Side-chain changes in a nanobody against a cupin protein

The target was the Cupin 2 conserved barrel domain protein from Natrinema.

Target sequence: MTEPLLRRGDEIEYETVAAAAGLEKGVLIADDHGAPNFAIRRFVLEPDAEVPKHTNDVEHEQYVLAGEYTVGLEDEEYEVEAGDSLLIPAGAVHWYRNDGDNPGAFICAVPNGDDEIDLLE

Starting nanobody, numbered sequentially along its chain: QWQLVESGGGLVQAGGSLRLSCTASGFTLDLSNSGWYRQTAGNEREWVAAILNDGRIRYADSVKGRFTISRDNAKNTVYLQMNSLKPEDTAVYYCAAYKMKGNNLDKGYDYWGQGTPVTVSS

Predicted structure:
């Protein structure tokens, strides 16, 4: 049985993601905290940030918290803003670019069992 | 062995310039994301500049217009030209590279240099 847990916003440690330019990642709740099925992460796209084209082994569900930025999904580009939601299917090529002067931010939910938990970053 | 070696750090007066170099051995930088990061004592490492695997270049706001990142593929070296240096640029500067395994961003290897100290005196 997983115990109830509250994590305060100022407890979250953000880490630079070396695979991208200007991307910070904060793990909010994940299996390390006793969550059995999926993880929730918050990402920050600094001004001029870019996440290169890539895929993931699992789907990602996203909700835009702040800013305006560009998301590439397969052959399409989308301008997103706070309040928008995204589904990134497993294996879908995607990328992000923040050409604006303000940070972008989004919540990202992913299923557990992603073998990417053992990342070499 | 795969490694990154930085050089070019040192002491410089405010308004001055330094050029940092980072040479890779054991892998090719032109197929990797590579960039520069810096860290002051007691703080988290912060991004400075990057060259992405498709050649796109990005800069943190704090250095835009003052710093220039470049890569010399023949020398397998990435550079950071730092102009108009300020005391707040004082930090240990790290070179990093990330090589994706296939096209999966979550499966890859990151490499970090040992760091080169930069001190900007007022």
């Amino acid at each position: 049985m997983t115990e109830p847990l509250l994590r305060r916003g100022d407890e979250i440690e953000y880490e630079t993601v070396a695979a991208a330019a200007g991307l910070e990642k904060g793990v909010l709740i994940a299996d390390d905290h006793g969550a059995p099925n999926f993880a929730i992460r918050r990402f920050v796209l600094e001004p001029d940030a870019e996440v290169p084209k890539h895929t993931n082994d699992v789907e990602h569900e996203q909700y835009v918290l702040a800013g305006e930025y560009t998301v590439g999904l397969e052959d399409e580009e989308y301008e997103v803003e706070a309040g928008d939601s995204l589904l990134i299917p497993a294996g879908a090529v995607h990328w992000y670019r923040n050409d604006g002067d303000n940070p972008g931010a989004f919540i990202c939910a992913v299923p557990n069992g992603d073998d990417e938990i053992d990342l070499l970053e | 062995q795969w490694q990154l070696v930085e050089s070019g750090g040192g002491l410089v007066q405010a308004g001055g310039s330094l050029r940092l170099s980072c040479t890779a051995s054991g892998f090719t930088l032109d197929l990797s994301n590579s960039g520069w990061y810096r860290q002051t004592a007691g703080n988290e490492r912060e991004w400075v500049a990057a060259i992405l695997n498709d050649g796109r270049i990005r800069y943190a706001d704090s250095v835009k217009g003052r710093f220039t990142i470049s890569r010399d593929n023949a020398k397998n070296t990435v550079y950071l030209q730092m102009n108009s240096l300020k005391p707040e640029d004082t930090a240990v500067y790290y070179c990093a590279a990330y090589k994706m395994k296939g096209n999966n961003l979550d499966k890859g290897y990151d490499y970090w240099g040992q760091g080169t100290p930069v001190t900007v005196s007022s």

All structures and outcomes described here are computed predictions, plausible but never measured.

Candidate 1. Against the target, the L52Y variant was predicted to perform far worse than the template, meaning the best design so far, here the starting nanobody. In the binder's CDR2 loop, L52 had rested against E50 on a target strand. With tyrosine there, the binder could not be placed reliably on the target. Even a charged residue like glutamate has a short hydrocarbon stem that leucine can lie against, and a large, rigid ring may not have fitted that space. Leucine was kept.

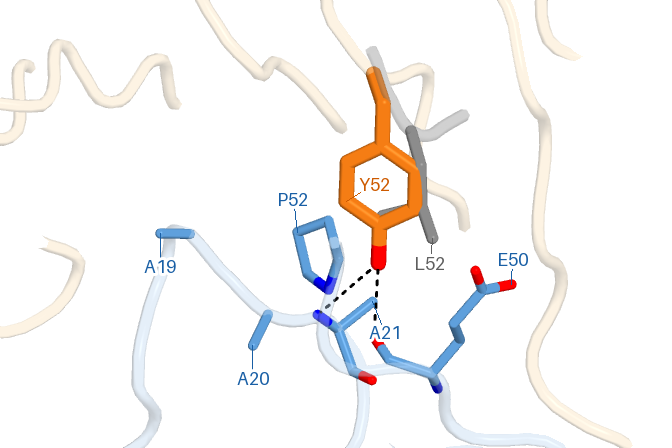
The binder's L52Y mutation, with the old side chain in gray, the new one in orange, and target residues A19, A20, A21, E50 and P52 in blue. The close-ups each come from a single predicted structure, whose polar contacts are dashed; the text follows the consensus of the predictions, so the two can differ.

Candidate 2. In models of the complex, the N104P variant bound far less favorably than the template. N104, in the binder's CDR3 loop, had made a hydrogen bond to D57 in a target loop, and no dependable binding arrangement emerged after the mutation. Proline has no group that can donate such a bond, and its ring restricts the backbone. Either property could have unsettled this part of CDR3, so the template retained its asparagine.

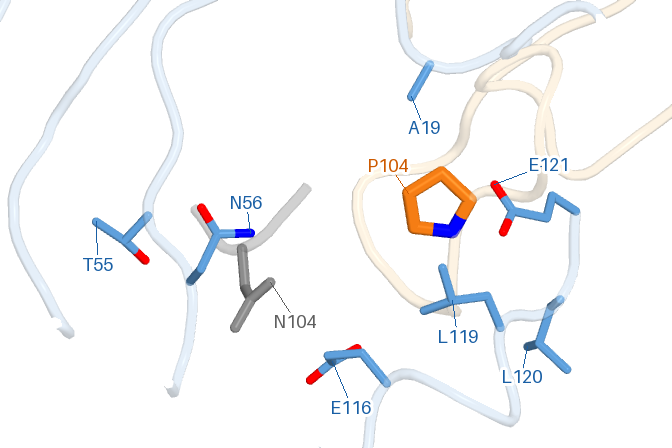
N104P laid onto the template's pose, with target residues including A19, T55, N56 and E116.

Candidate 3. Carrying K107I, the binder formed a predicted interaction with the target that was much weaker than the template's. K107 in CDR3 had formed a salt bridge with the target's D57, the same acid contacted by the binder's N104. Isoleucine is shorter and uncharged and cannot pair with a carboxylate, which suggested that the lost charge mattered. The variant's position on the target was too uncertain to show new contacts, and the mutation was dropped.

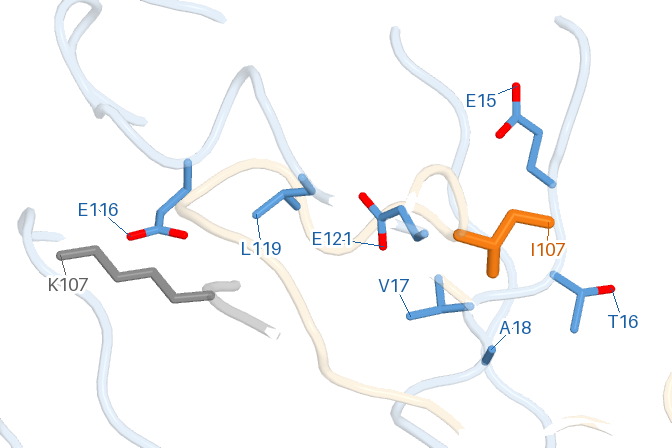
K107I overlaid on the template complex, with target residues including E15, T16, V17 and A18.

Candidate 4. The L105D mutation severely hurt predicted binding. L105 in CDR3 had nestled against A19 and H54, which belong to separate loops of the target, whereas the aspartate variant had no well-defined place on the surface. An alanine methyl group and a histidine ring both offer surfaces that leucine can cover. Aspartate would probably have had to shed water there with little in return. The template stayed as it was.

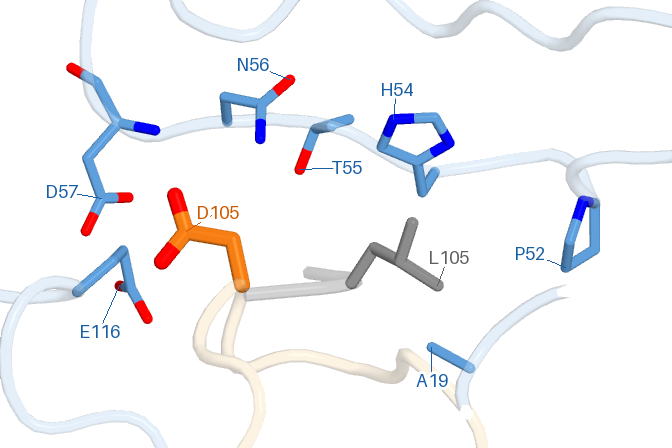
L105D superimposed on the template's pose, with target residues including A19, P52, H54 and T55.

Candidate 5. The L52N variant was predicted to bind the target far worse than the template. The leucine's contact with target E50 gave way to a complex too uncertain to interpret. Asparagine is close to leucine in shape but ends in a polar amide, so excess bulk could not explain this loss. Taken with the tyrosine result, it suggested that binder position 52 depended on both moderate size and nonpolar character. The mutation was not kept.

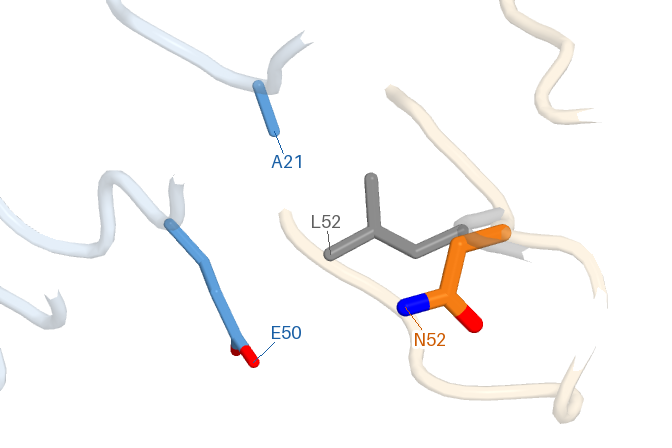
L52N placed on the template's pose, beside target residues A21 and E50.

Candidate 6. The binder with N104Y was a much weaker predicted hit than the template. Asparagine had hydrogen-bonded to target D57, but no trustworthy contacts could be assigned to the tyrosine. Although tyrosine can donate a hydrogen bond, its hydroxyl lies much farther from the backbone. The simplest reading of both this mutation and the proline was that the site favored a compact donor with the reach of asparagine, which remained in place.

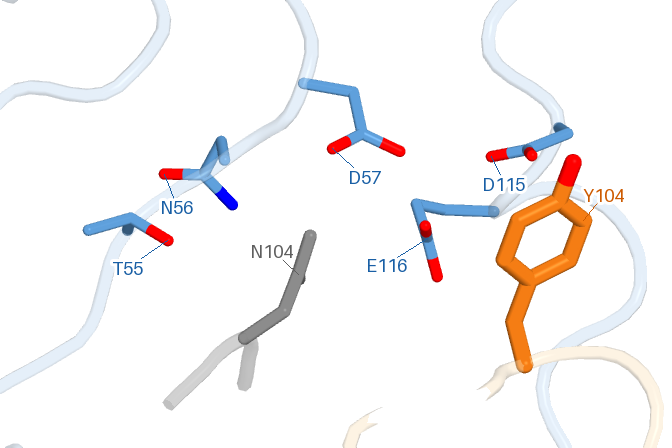
N104Y laid onto the template's pose, with target residues T55, N56, D57, D115 and E116.

Candidate 7. Against the target, the R58Q variant was computed to perform far worse than the template. The binder's R58, in CDR2, had lain against target A21, D48, E50 and R97 and formed salt bridges with D48, E50 and D99. The glutamine variant found no convincing placement. Removing the positive charge should have eased any repulsion from the target's R97, but the attraction to the surrounding acids apparently counted for more. Arginine was retained.

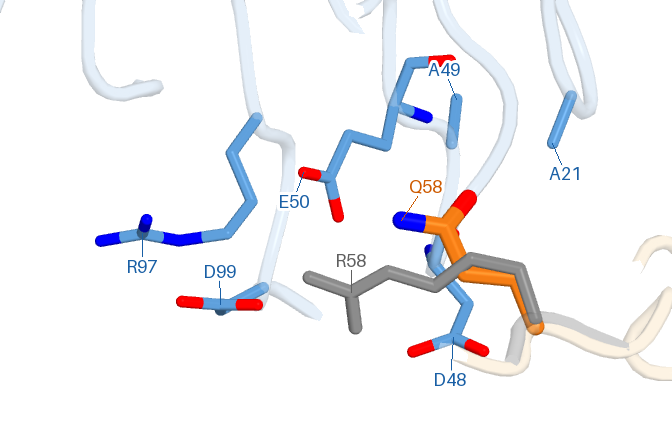
R58Q overlaid on the template complex, with target residues A21, D48, A49, E50, R97 and D99.

Candidate 8. In the modelled complex, the L105E variant bound far less favorably than the template. Where leucine had covered target A19 and H54, glutamate left the binding geometry unresolved. It is one methylene longer than aspartate, yet the extra reach brought no rescue. The loss of a nonpolar contact, perhaps worsened by negative charge near an acidic target, seemed a better explanation than length. This mutation was also set aside.

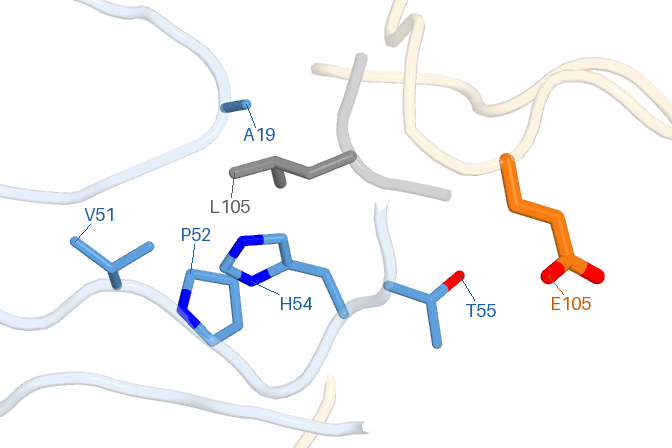
L105E superimposed on the template's pose, with target residues A19, V51, P52, H54 and T55.

Candidate 9. Carrying D110E, the binder formed a stronger predicted interaction with the target than the template did. D110 in CDR3 had only grazed A18 in a target loop, while E110 packed against it. The charge was unchanged, so the gain probably came from the added methylene, which gave the side chain more reach and more hydrocarbon surface to lay against the alanine. The D110E variant became the template.

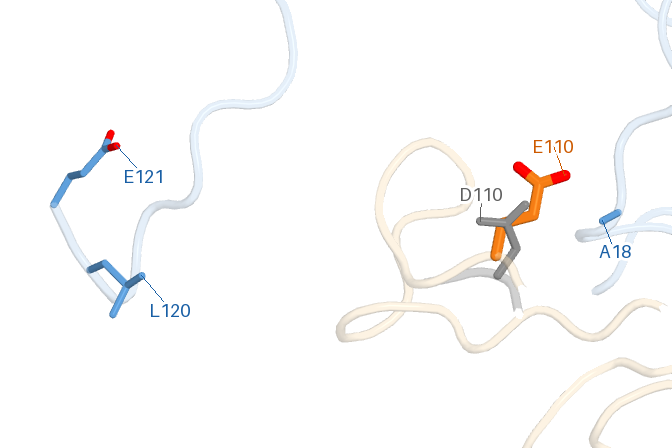
The binder's D110E mutation, with target residues A18, L120 and E121.

Candidate 10. The G102N mutation helped predicted binding. G102 in CDR3 had made no consistent contact with the target, and N102 merely brushed the target's T55. So light a contact did not explain the gain well. Replacing a flexible glycine may have steadied the loop next to binder N103, whose backbone hydrogen-bonded to that of T55, but this was only an inference. G102N joined D110E in the template.

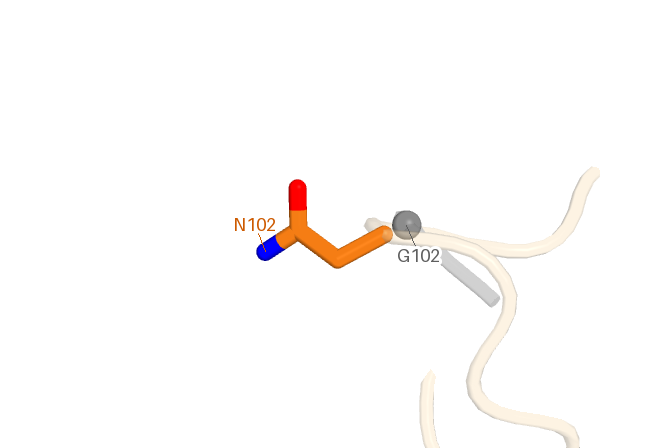
The binder's G102N mutation, with no target residue close enough to be drawn.

Candidate 11. The L105R variant was expected to bind the target far worse than the template. In this template, L105 sat against target A19 and H54 and also shared a main-chain hydrogen bond with T55. With arginine, no reliable complex was obtained. A positive side chain had now fared as poorly as the negative ones, which pointed to the loss of leucine's nonpolar fit more than to the sign of the charge. Leucine stayed.

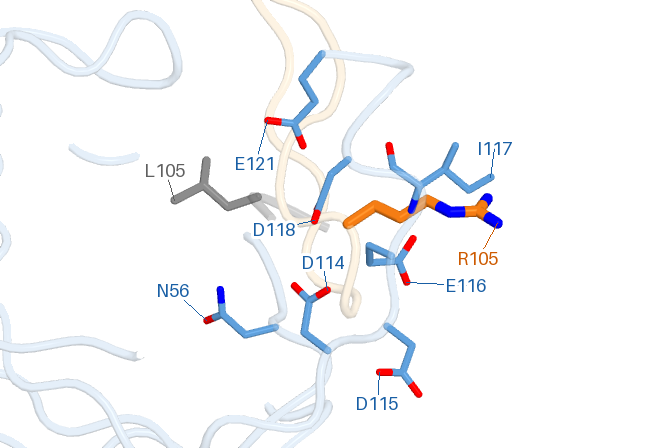
L105R placed on the template's pose, with target residues including N56, D114, E116 and D118.

Candidate 12. The binder with L105N was a far weaker computed hit than the template. Its placement was too doubtful to tell whether the packing against target A19 and H54 or the backbone bond to T55 survived. Asparagine is neutral, so a charge was not needed to cause the loss. Every replacement tried here was more polar than leucine, consistent with a hydrophobic side chain anchoring CDR3 against the two target loops. The template was unchanged.

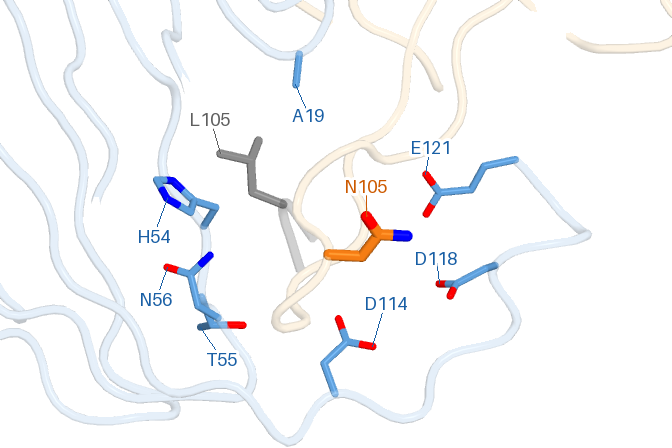
L105N laid onto the template's pose, with target residues including A19, H54, T55 and N56.

Candidate 13. Against the target, the D106S variant was predicted to perform much worse than the template. D106 in CDR3 had both hydrogen-bonded to and leaned against N56 in a target loop, while the serine variant had no clear binding orientation. Serine can form hydrogen bonds too, but it is shorter and neutral, and its hydroxyl may have been a poor substitute for a carboxylate facing the target's asparagine. Aspartate was kept.

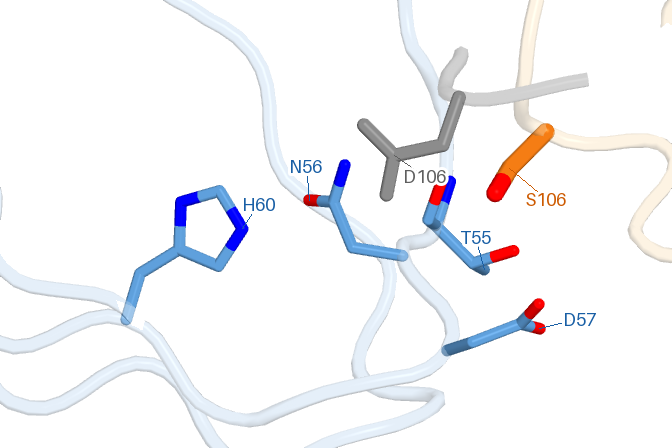
D106S overlaid on the template complex, with target residues T55, N56, D57 and H60.

Candidate 14. In models of the complex, the N33I variant bound more favorably than the template. N33, in the binder's CDR1 loop, had touched target A19 and hydrogen-bonded to its backbone. I33 gave up that bond but packed against both A19 and P52. Elsewhere, binder D106 lost its packing against target N56 while keeping its hydrogen bond. Alanine and proline present a nonpolar surface, and covering it was probably worth more than a polar bond that had to compete with water. N33I was carried forward with G102N and D110E.

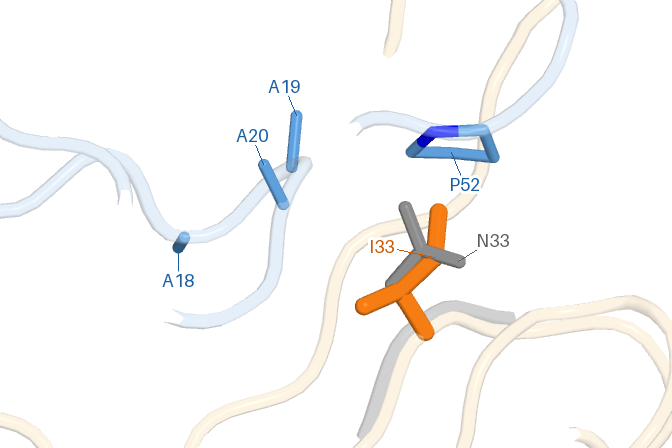
The binder's N33I mutation, with target residues A18, A19, A20 and P52.

Candidate 15. Carrying D106P, the binder formed a modelled interaction that was far weaker than the template's. D106 had supplied a hydrogen bond to target N56, and the proline variant could not be positioned with any certainty. Proline might have distorted the loop, but serine had also done poorly without imposing such a constraint. The shared loss of the carboxylate was therefore the more economical explanation, and the mutation was discarded.

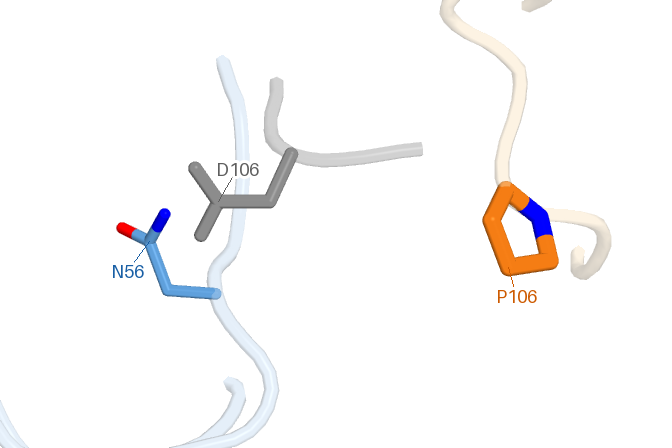
D106P superimposed on the template's pose, beside target residue N56.

Candidate 16. The R58K mutation was roughly neutral for predicted binding. In this template, binder R58 lay against target A21, D48 and E50, formed a salt bridge with E50 and sat near the like-charged R97. K58 kept that packing, paired with both D48 and E50 and was no longer close to R97, although binder R56 stopped packing against E50. These changes may have offset one another. Set beside the glutamine result, this suggested that a positive charge on a long side chain mattered more than arginine's particular shape. With no clear gain, the template kept R58.

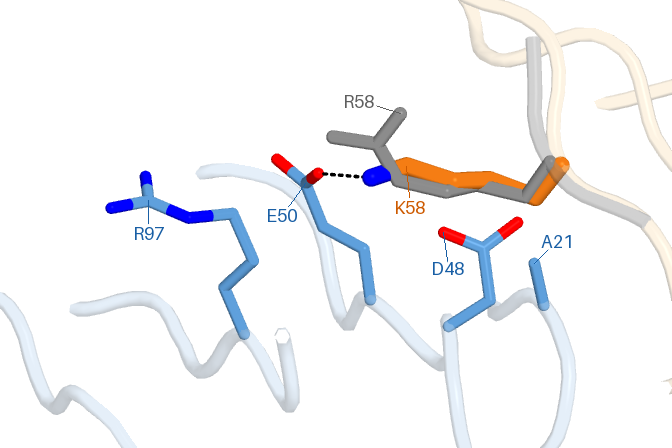
The binder's R58K mutation, with target residues A21, D48, E50 and R97.

Candidate 17. The L52S variant was predicted to bind the target far worse than the template. Leucine had rested on target E50, whereas the small serine made no lasting contact. Binder D106 regained its packing against target N56, but the binder's framework residue E44 came near the target's E13, a potentially repulsive pairing. As with tyrosine and asparagine, the likely problem was the absence of a medium-sized aliphatic side chain against E50. The mutation was not adopted.

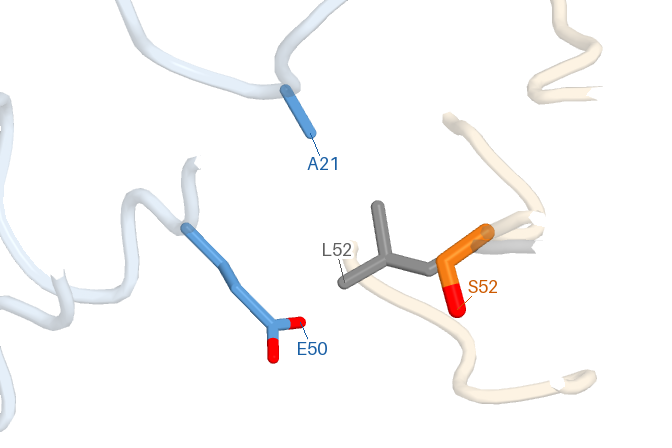
The binder's L52S mutation, beside target residues A21 and E50.

The best design overall came from candidate 14. It combined N33I, G102N and D110E, was predicted to bind far better than the starting nanobody, and had a confidently modelled interface.

Its sequence: QWQLVESGGGLVQAGGSLRLSCTASGFTLDLSISGWYRQTAGNEREWVAAILNDGRIRYADSVKGRFTISRDNAKNTVYLQMNSLKPEDTAVYYCAAYKMKNNNLDKGYEYWGQGTPVTVSS

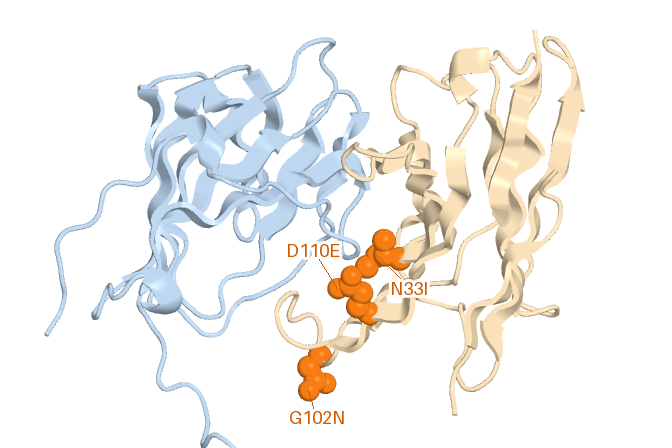
The whole final complex, with the target in pale blue, the binder in pale orange, and the side chains changed by N33I, G102N and D110E as orange spheres.

The predictions favored a binder that met the target's alanine-rich stretch and nearby P52 with nonpolar surface. Binder position 33 did better with isoleucine against A19 and P52, and position 105 preferred leucine against A19 and H54 to every polar or charged alternative tried. At position 110, the longer glutamate reached A18 better than aspartate. The binder's Y37, W47, A50, Y98 and M100 added packing in this region, though none was varied.

Around that nonpolar area, the predictions favored well-matched polar partners. In CDR3, these were N104 and K107 facing target D57 and D106 facing N56, with the backbones of N103 and L105 bonded to that of target T55. Asparagine was preferred to glycine at binder position 102, for reasons the contacts left unclear. In CDR2, position 52 favored leucine against target E50, and position 58 favored arginine or lysine beside D48 and E50, acids that also formed salt bridges with binder K64 and R56, respectively. The changes to avoid, by these predictions, were polar or charged residues at 105, polar or bulky aromatic ones at 52, loss of positive charge at 58 or 107, proline or tyrosine at 104, and loss of the carboxylate at 106.